# Side-chain substitutions in a minibinder against Pam3 gp18 domain-containing protein

The starting design was a 64-residue minibinder that laid a strand and a helix against a cyanophage baseplate Pam3 plug gp18 domain-containing protein from Serratia.

Target sequence: MIQNIPLEKLPNQSLTIRLQDHRYEIELKTISDDLMSISITRDNINLIRGIRCVPQMFFLPKHLEMGLGNFYFLTVNDEYPNCQKFGSDHVLYYSDEV

Starting design: GKVPVEIIAKDGLIGMRQTIDLDASPEAIKSKLNVLKQFAEINFEDEEDREEGVNYIDELLSLV

A model of the two together, with the target as the first chain:
């Protein structure tokens, strides 16, 4: 199952979402003109903090993902995620098909 | 002030929460509410859950 996670066009944002009965807190920050970072907490446990947002890669390594699903960005032309393009050209997904 | 706004399916397995700053601009408030609405539209598979979530957010949007 794959979920599309809508985001605001903001350089820094936090969201709380429930997916597959787990509570996630996601923080997105802009750290330079062409680079954003992501932090992910699952059920109040910090999994990753300040990881560079690269496209087409799962953010959680296997030992932290633990069969519960993962997150990734897909972007037009494999561009690095940019908050001004959130919504259509740059999209955050969750997948339990890792 | 800051208030939480949450949408959640009846089974409790899928949902989203945003913290809304009532002192923010109407545009900023509507932006966060629209994200919640889109989440329900995209991710709530049950029609009743989707209708309830969307209608709730639309009611809040009408107050901004």
């Amino acid at each position: 199952m794959i979920q599309n996670i809508p985001l605001e066009k903001l350089p820094n944002q936090s969201l709380t979402i429930r997916l597959q009965d787990h509570r996630y807190e996601i923080e997105l920050k802009t750290i330079s003109d062409d680079l954003m970072s992501i932090s992910i907490t699952r059920d109040n446990i910090n999994l990753i903090r300040g990881i560079r947002c690269v496209p087409q890669m799962f953010f959680l390594p296997k030992h932290l993902e633990m069969g519960l699903g993962n997150f990734y960005f897909l972007t037009v032309n494999d561009e690095y995620p940019n908050c001004q393009k959130f919504g259509s050209d740059h999209v955050l997904y969750y997948s339990d098909e890792v | 002030g800051k208030v939480p706004v949450e949408i959640i399916a009846k089974d409790g397995l899928i949902g989203m929460r945003q913290t809304i700053d009532l002192d923010a601009s109407p545009e900023a408030i509507k932006s966060k509410l629209n994200v919640l609405k889109q989440f329900a539209e995209i991710n709530f598979e049950d029609e009743e859950d989707r209708e309830e979530g969307v209608n709730y957010i639309d009611e809040l949007l009408s107050l901004v």

The binder's second strand and preceding loop formed backbone hydrogen bonds with target T16, R18, Q20 and D21. Its first helix ran along the target's N-terminal segment, from Q3 to E8. Each variant was built on and compared with the reference, the best design up to that point. All structures and binding effects are computed and would need experimental confirmation.

## K32→Q

K32→Q scored below the reference. Binder K32, on the helix, had formed a salt bridge with target E8, whereas neutral glutamine only grazed it. Losing the charge pair probably explained the drop.

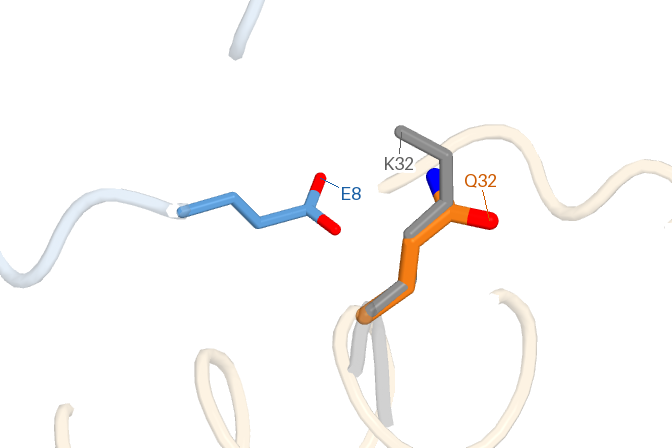
K32→Q near target E8, with the old side chain in gray, the new one in orange and the target in blue. Dashes in these pictures mark polar contacts in a single prediction; some don't hold up in repeat predictions, and the text doesn't count them.

## Q38→L

Q38→L left predicted affinity about the same. Both side chains rested against target P6, so extra hydrophobicity at this helix position apparently added little. Q38 was retained.

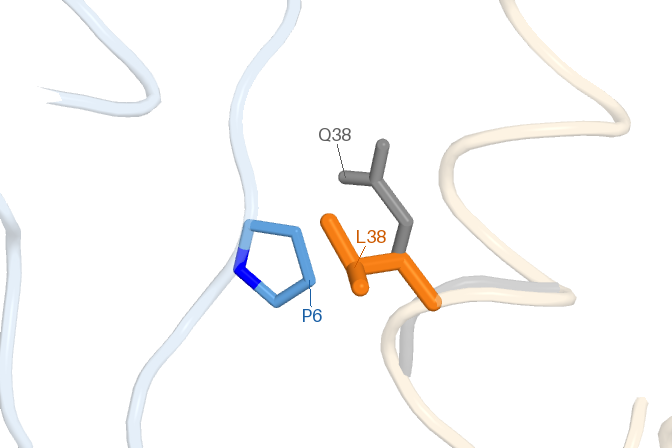
Q38→L beside target P6.

## N43→Q

N43→Q ranked far lower. On the binder helix, asparagine had touched target Q3 and hydrogen-bonded to the N4 backbone. Glutamine could not be modelled in a reliable complex, perhaps because its longer chain misplaced the polar amide.

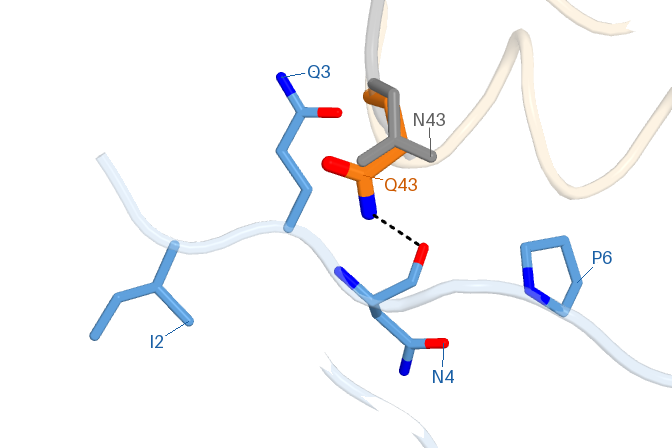
N43→Q with target I2, Q3, N4 and P6.

## L13→K/I14→V

L13→K/I14→V scored level with the reference and was not kept. In the binder loop, lysine preserved leucine's backbone bonds to target Q20 and D21 and its contact with D21. Valine, like isoleucine, only brushed target Q3 and R18. Binder R17 gained contact with target T16, without evident benefit.

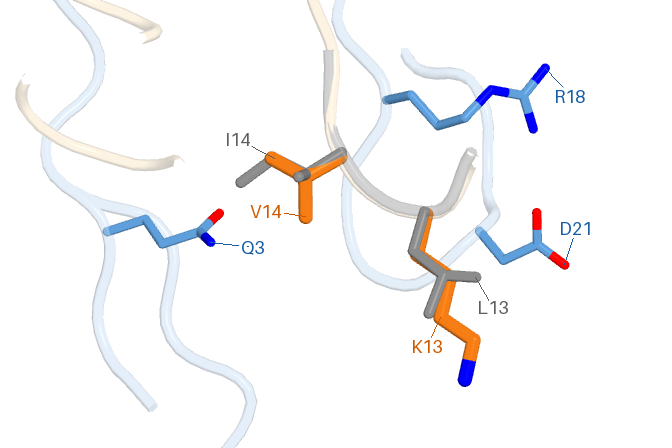
L13→K/I14→V with target Q3, R18 and D21.

## R17→E/N43→F

R17→E/N43→F strengthened the modelled interaction and became the reference. Binder R17 had sat near the like-charged target R23. Glutamate removed that potential repulsion, kept the backbone bond to target T16 and also nestled against it.

Phenylalanine gave up the hydrogen bond to target N4 but spread across Q3, N4, I5 and L19, a partly hydrophobic patch suited to an aromatic ring. Binder I42 shifted from target N4 to Q3, and binder V35 lost contact with E8. Either substitution, or both, could have produced the gain.

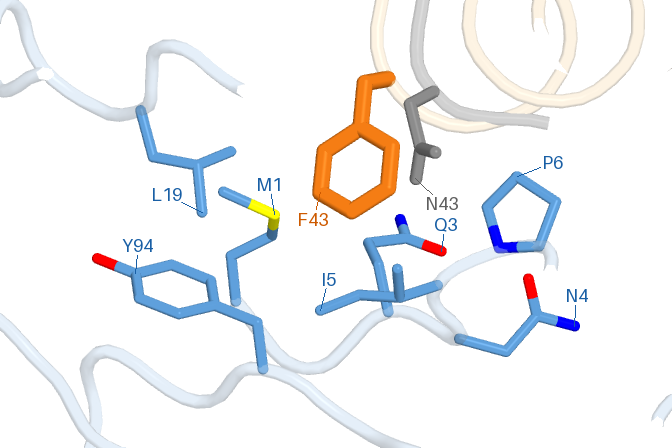
The N43→F substitution with target M1, Q3, N4, I5, P6, L19 and Y94.

## G15→S

Predicted affinity fell sharply with G15→S. The backbone bond to target R18 survived, while binder E17 lost its side contact with T16 and V35 regained E8. These shifts did not clearly explain the loss, though the paired strand may have needed glycine's small size or backbone freedom.

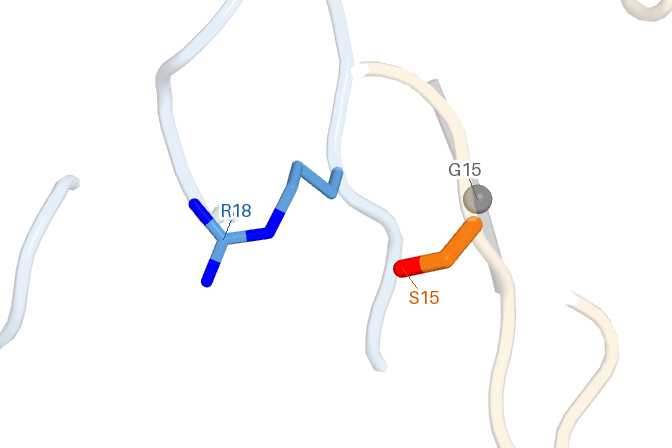
G15→S opposite target R18.

## M16→F

M16→F scored far below the reference. Both residues reached from the binder strand to target L15 and I17, so the contacts gave no explanation. A rigid ring may have fitted this hydrophobic site less well than flexible methionine.

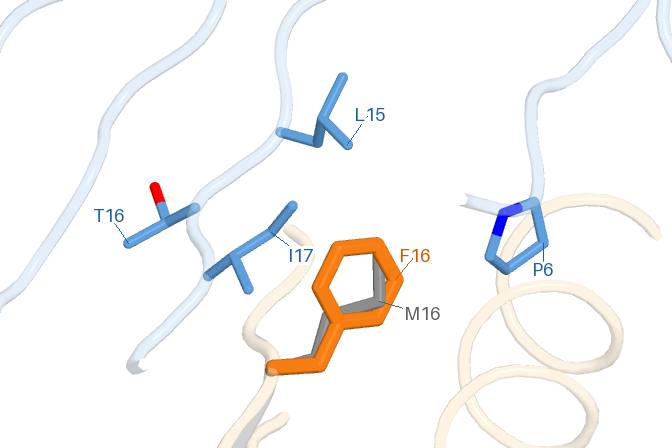
M16→F with target P6, L15, T16 and I17.

## I8→D/L13→H

I8→D/L13→H ranked about the same as the reference. On the binder's first strand, aspartate turned a marginal contact with target R18 into a salt bridge, and histidine added a hydrogen bond to target D21. Binder E6 also paired with R18, and G12 bonded to it through the backbone. The cost of displacing water may have offset these polar gains, and neither substitution was kept.

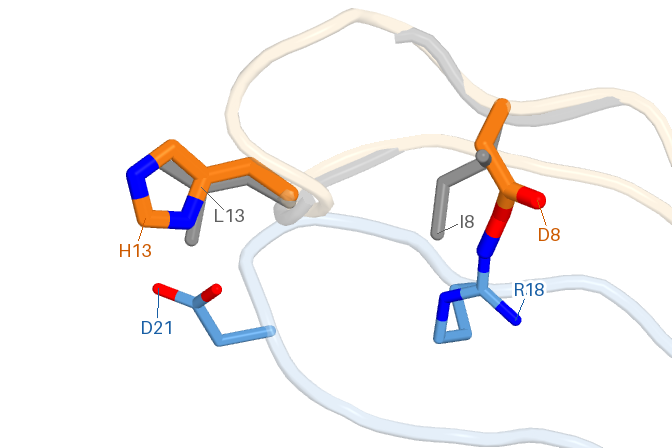
I8→D/L13→H with target R18 and D21.

## L13→K

L13→K alone raised predicted affinity and was carried forward. Lysine made the same contacts as leucine with target Q20 and D21. A positive charge near acidic D21 may have helped, although no salt bridge appeared. The earlier variant containing K13 had shown no gain, but it also carried V14 and lacked E17 and F43, so the benefit seemed to depend on context.

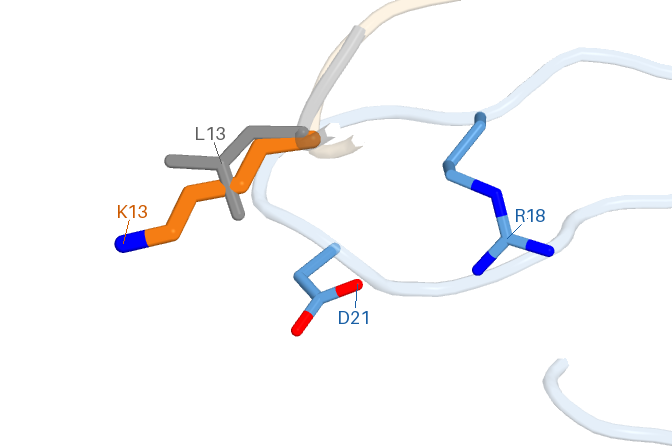
L13→K with target R18 and D21.

## V35→S

The modelled interaction became much weaker with V35→S. Binder V35 had rested against target P6, and serine yielded no dependable binding geometry. A small hydroxyl-bearing side chain was probably a poor cover for the nonpolar proline ring.

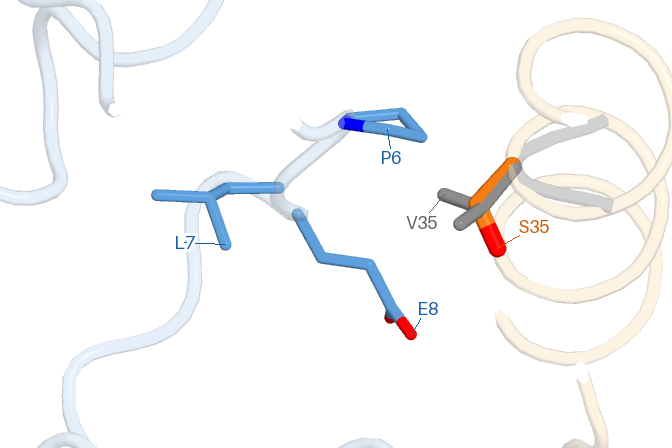
V35→S with target P6, L7 and E8.

## M16→L

M16→L ranked far below the reference. Methionine had lain against target L15 and I17, but with leucine the complex could not be placed with confidence. Since leucine is also hydrophobic, its branching and shorter reach were the likelier problems.

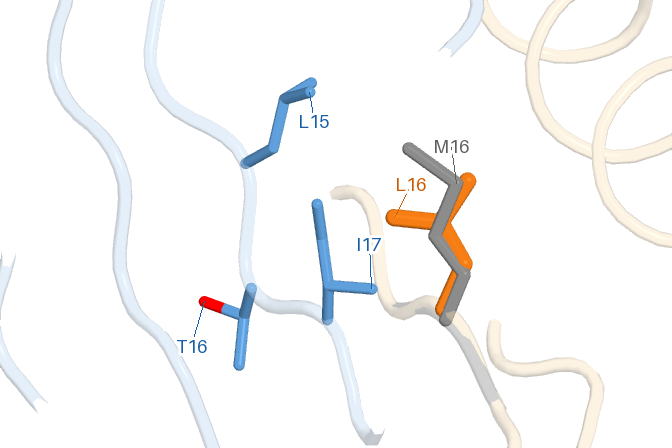
M16→L with target L15, T16 and I17.

## M16→T

M16→T gave a much lower predicted affinity. Threonine kept contact with target I17 and hydrogen-bonded to the target T16 backbone, but no longer reached L15. New contacts of binder V35 with target E8 and I42 with P6 did not compensate. Together, the position 16 variants suggested a preference for a long, unbranched, nonpolar side chain.

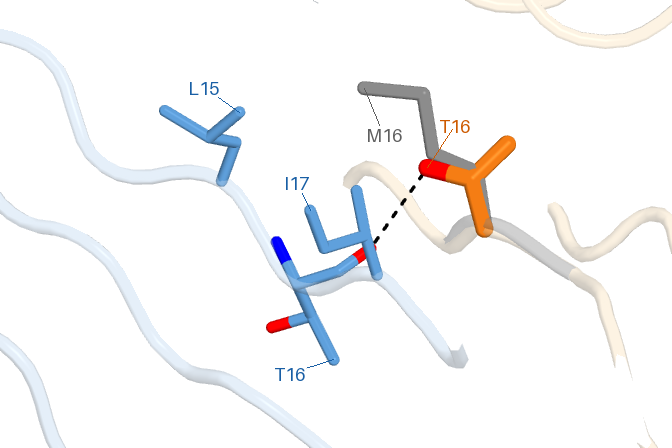
M16→T with target L15, T16 and I17.

## Q38→K/F39→V

Q38→K/F39→V scored far below the reference. Both original helix residues had touched target P6, and F39 also reached I17. The variant had no reliable bound model. Shrinking the ring plausibly left a hydrophobic gap, but the added charge at position 38 could also have contributed.

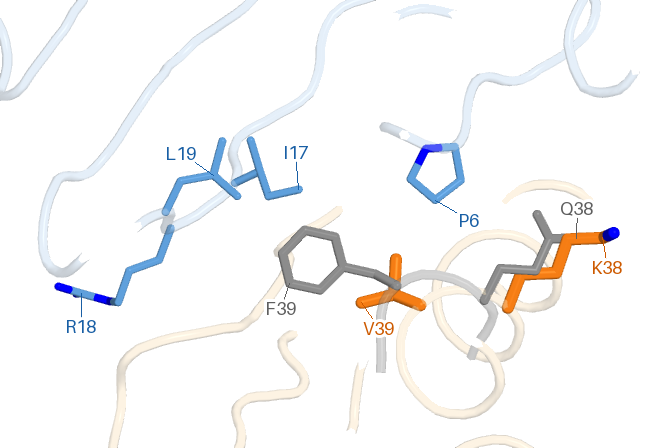
Q38→K/F39→V with target P6, I17, R18 and L19.

## E17→K/K32→N

With E17→K/K32→N, the design ranked far lower. Binder E17 had lain against target T16 and K32 had paired with E8, but the variant's placement was uncertain. Lysine restored a positive charge where arginine had neighboured target R23, and asparagine could not form the salt bridge. Both were plausible liabilities, and their shares were unresolved.

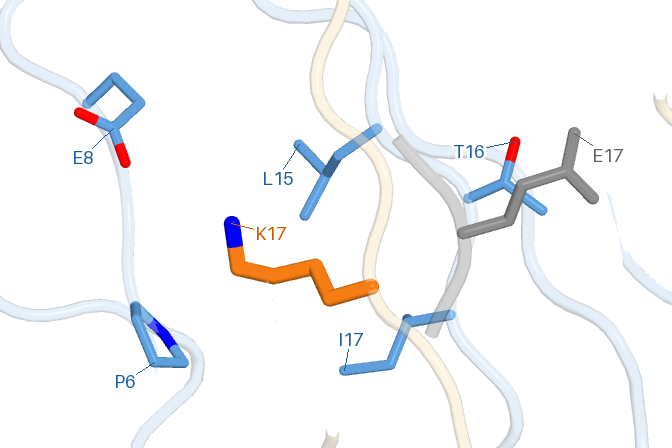
The E17→K substitution with target P6, E8, L15, T16 and I17.

## K2→T

K2→T left the modelled interaction essentially unchanged. Neither residue on the binder's first strand made persistent contact with the target, and K2 was retained.

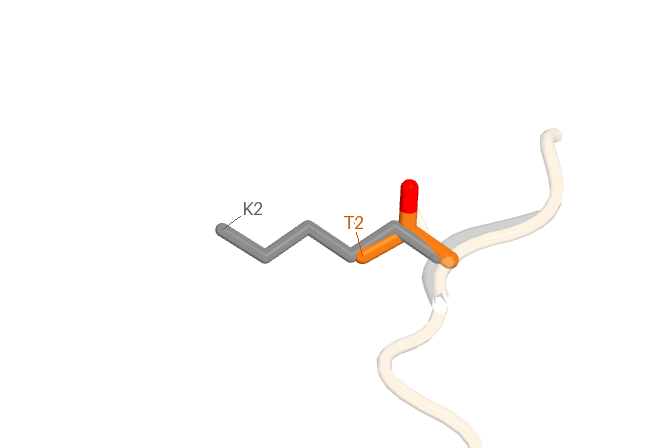
K2→T, with no target residue close enough to be drawn.

## F43→H

Predicted affinity dropped steeply with F43→H. Phenylalanine had covered target M1, Q3, N4, I5 and L19. Histidine still touched Q3 and L19 and hydrogen-bonded to Q3 and the N4 backbone, but lost M1 and I5. Elsewhere, binder F39 reached target L19, I42 gained a backbone bond to Q3, and E17 lost its side contact with T16. Broad nonpolar coverage appeared to matter more here than hydrogen bonds.

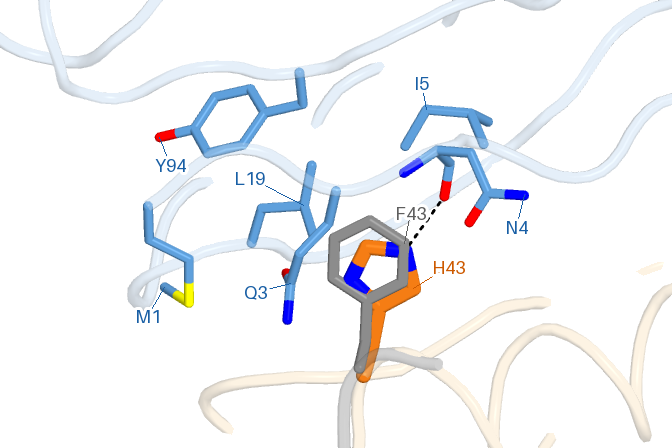
F43→H with target M1, Q3, N4, I5, L19 and Y94.

## I14→Y

I14→Y scored above the reference and replaced it. Isoleucine on the binder strand had only skimmed target R18 and Q20. Tyrosine lay against M1 and L19 and hydrogen-bonded to Q20, probably benefiting from both its larger ring and its polar group. Binder F39 also gained contact with target L19, while K13 kept its backbone bonds but no longer rested against D21.

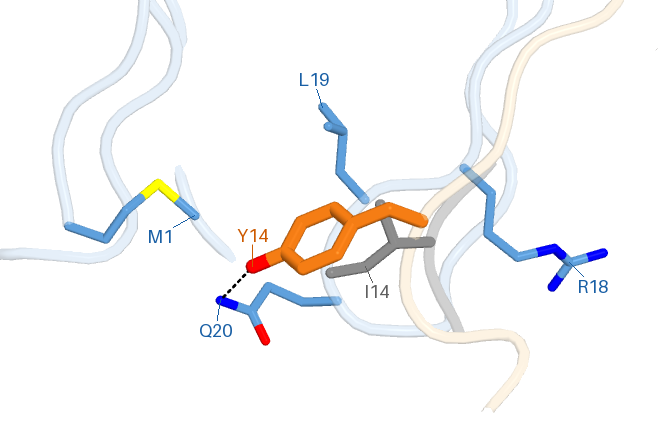
I14→Y with target M1, R18, L19 and Q20.

## The resulting design

The best design carried L13→K/I14→Y/R17→E/N43→F. It ranked far higher than the starting design, and its interface was predicted with confidence.

Final design: GKVPVEIIAKDGKYGMEQTIDLDASPEAIKSKLNVLKQFAEIFFEDEEDREEGVNYIDELLSLV

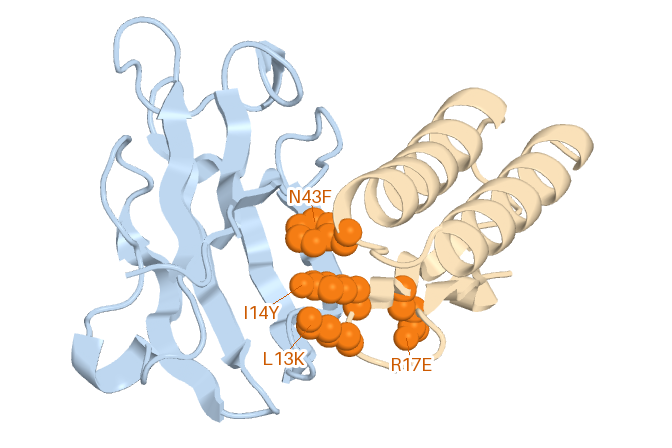
The final complex, with the target in pale blue, the binder in pale orange and side chains that differ from the start as orange spheres.

## What the predictions favor for this target

The predictions favor a binder that pairs its backbone with target T16, R18, Q20 and D21 and covers the neighbouring hydrophobic surface. Along that strand, they favor tyrosine at binder position 14 against target M1, L19 and Q20, glycine at 15, and methionine at 16 against L15 and I17. Lysine at 13 helped in one context, and glutamate at 17 was supported only in combination.

On the helix, they favor lysine at 32 opposite target E8, valine at 35 against P6, and phenylalanine at 43 over Q3, N4, I5 and L19. F39, spanning target P6, I17 and L19, also seems worth keeping, although it was never changed alone. Position 38 tolerated leucine, and position 2 threonine.

The predictions argue against serine at 15 or 35, branched or aromatic residues at 16, a neutral amide at 32, glutamine or histidine at 43, and possibly positive charge at 17. Extra hydrogen bonds and salt bridges did not reliably raise predicted affinity, and were poor replacements for well-fitted nonpolar contact.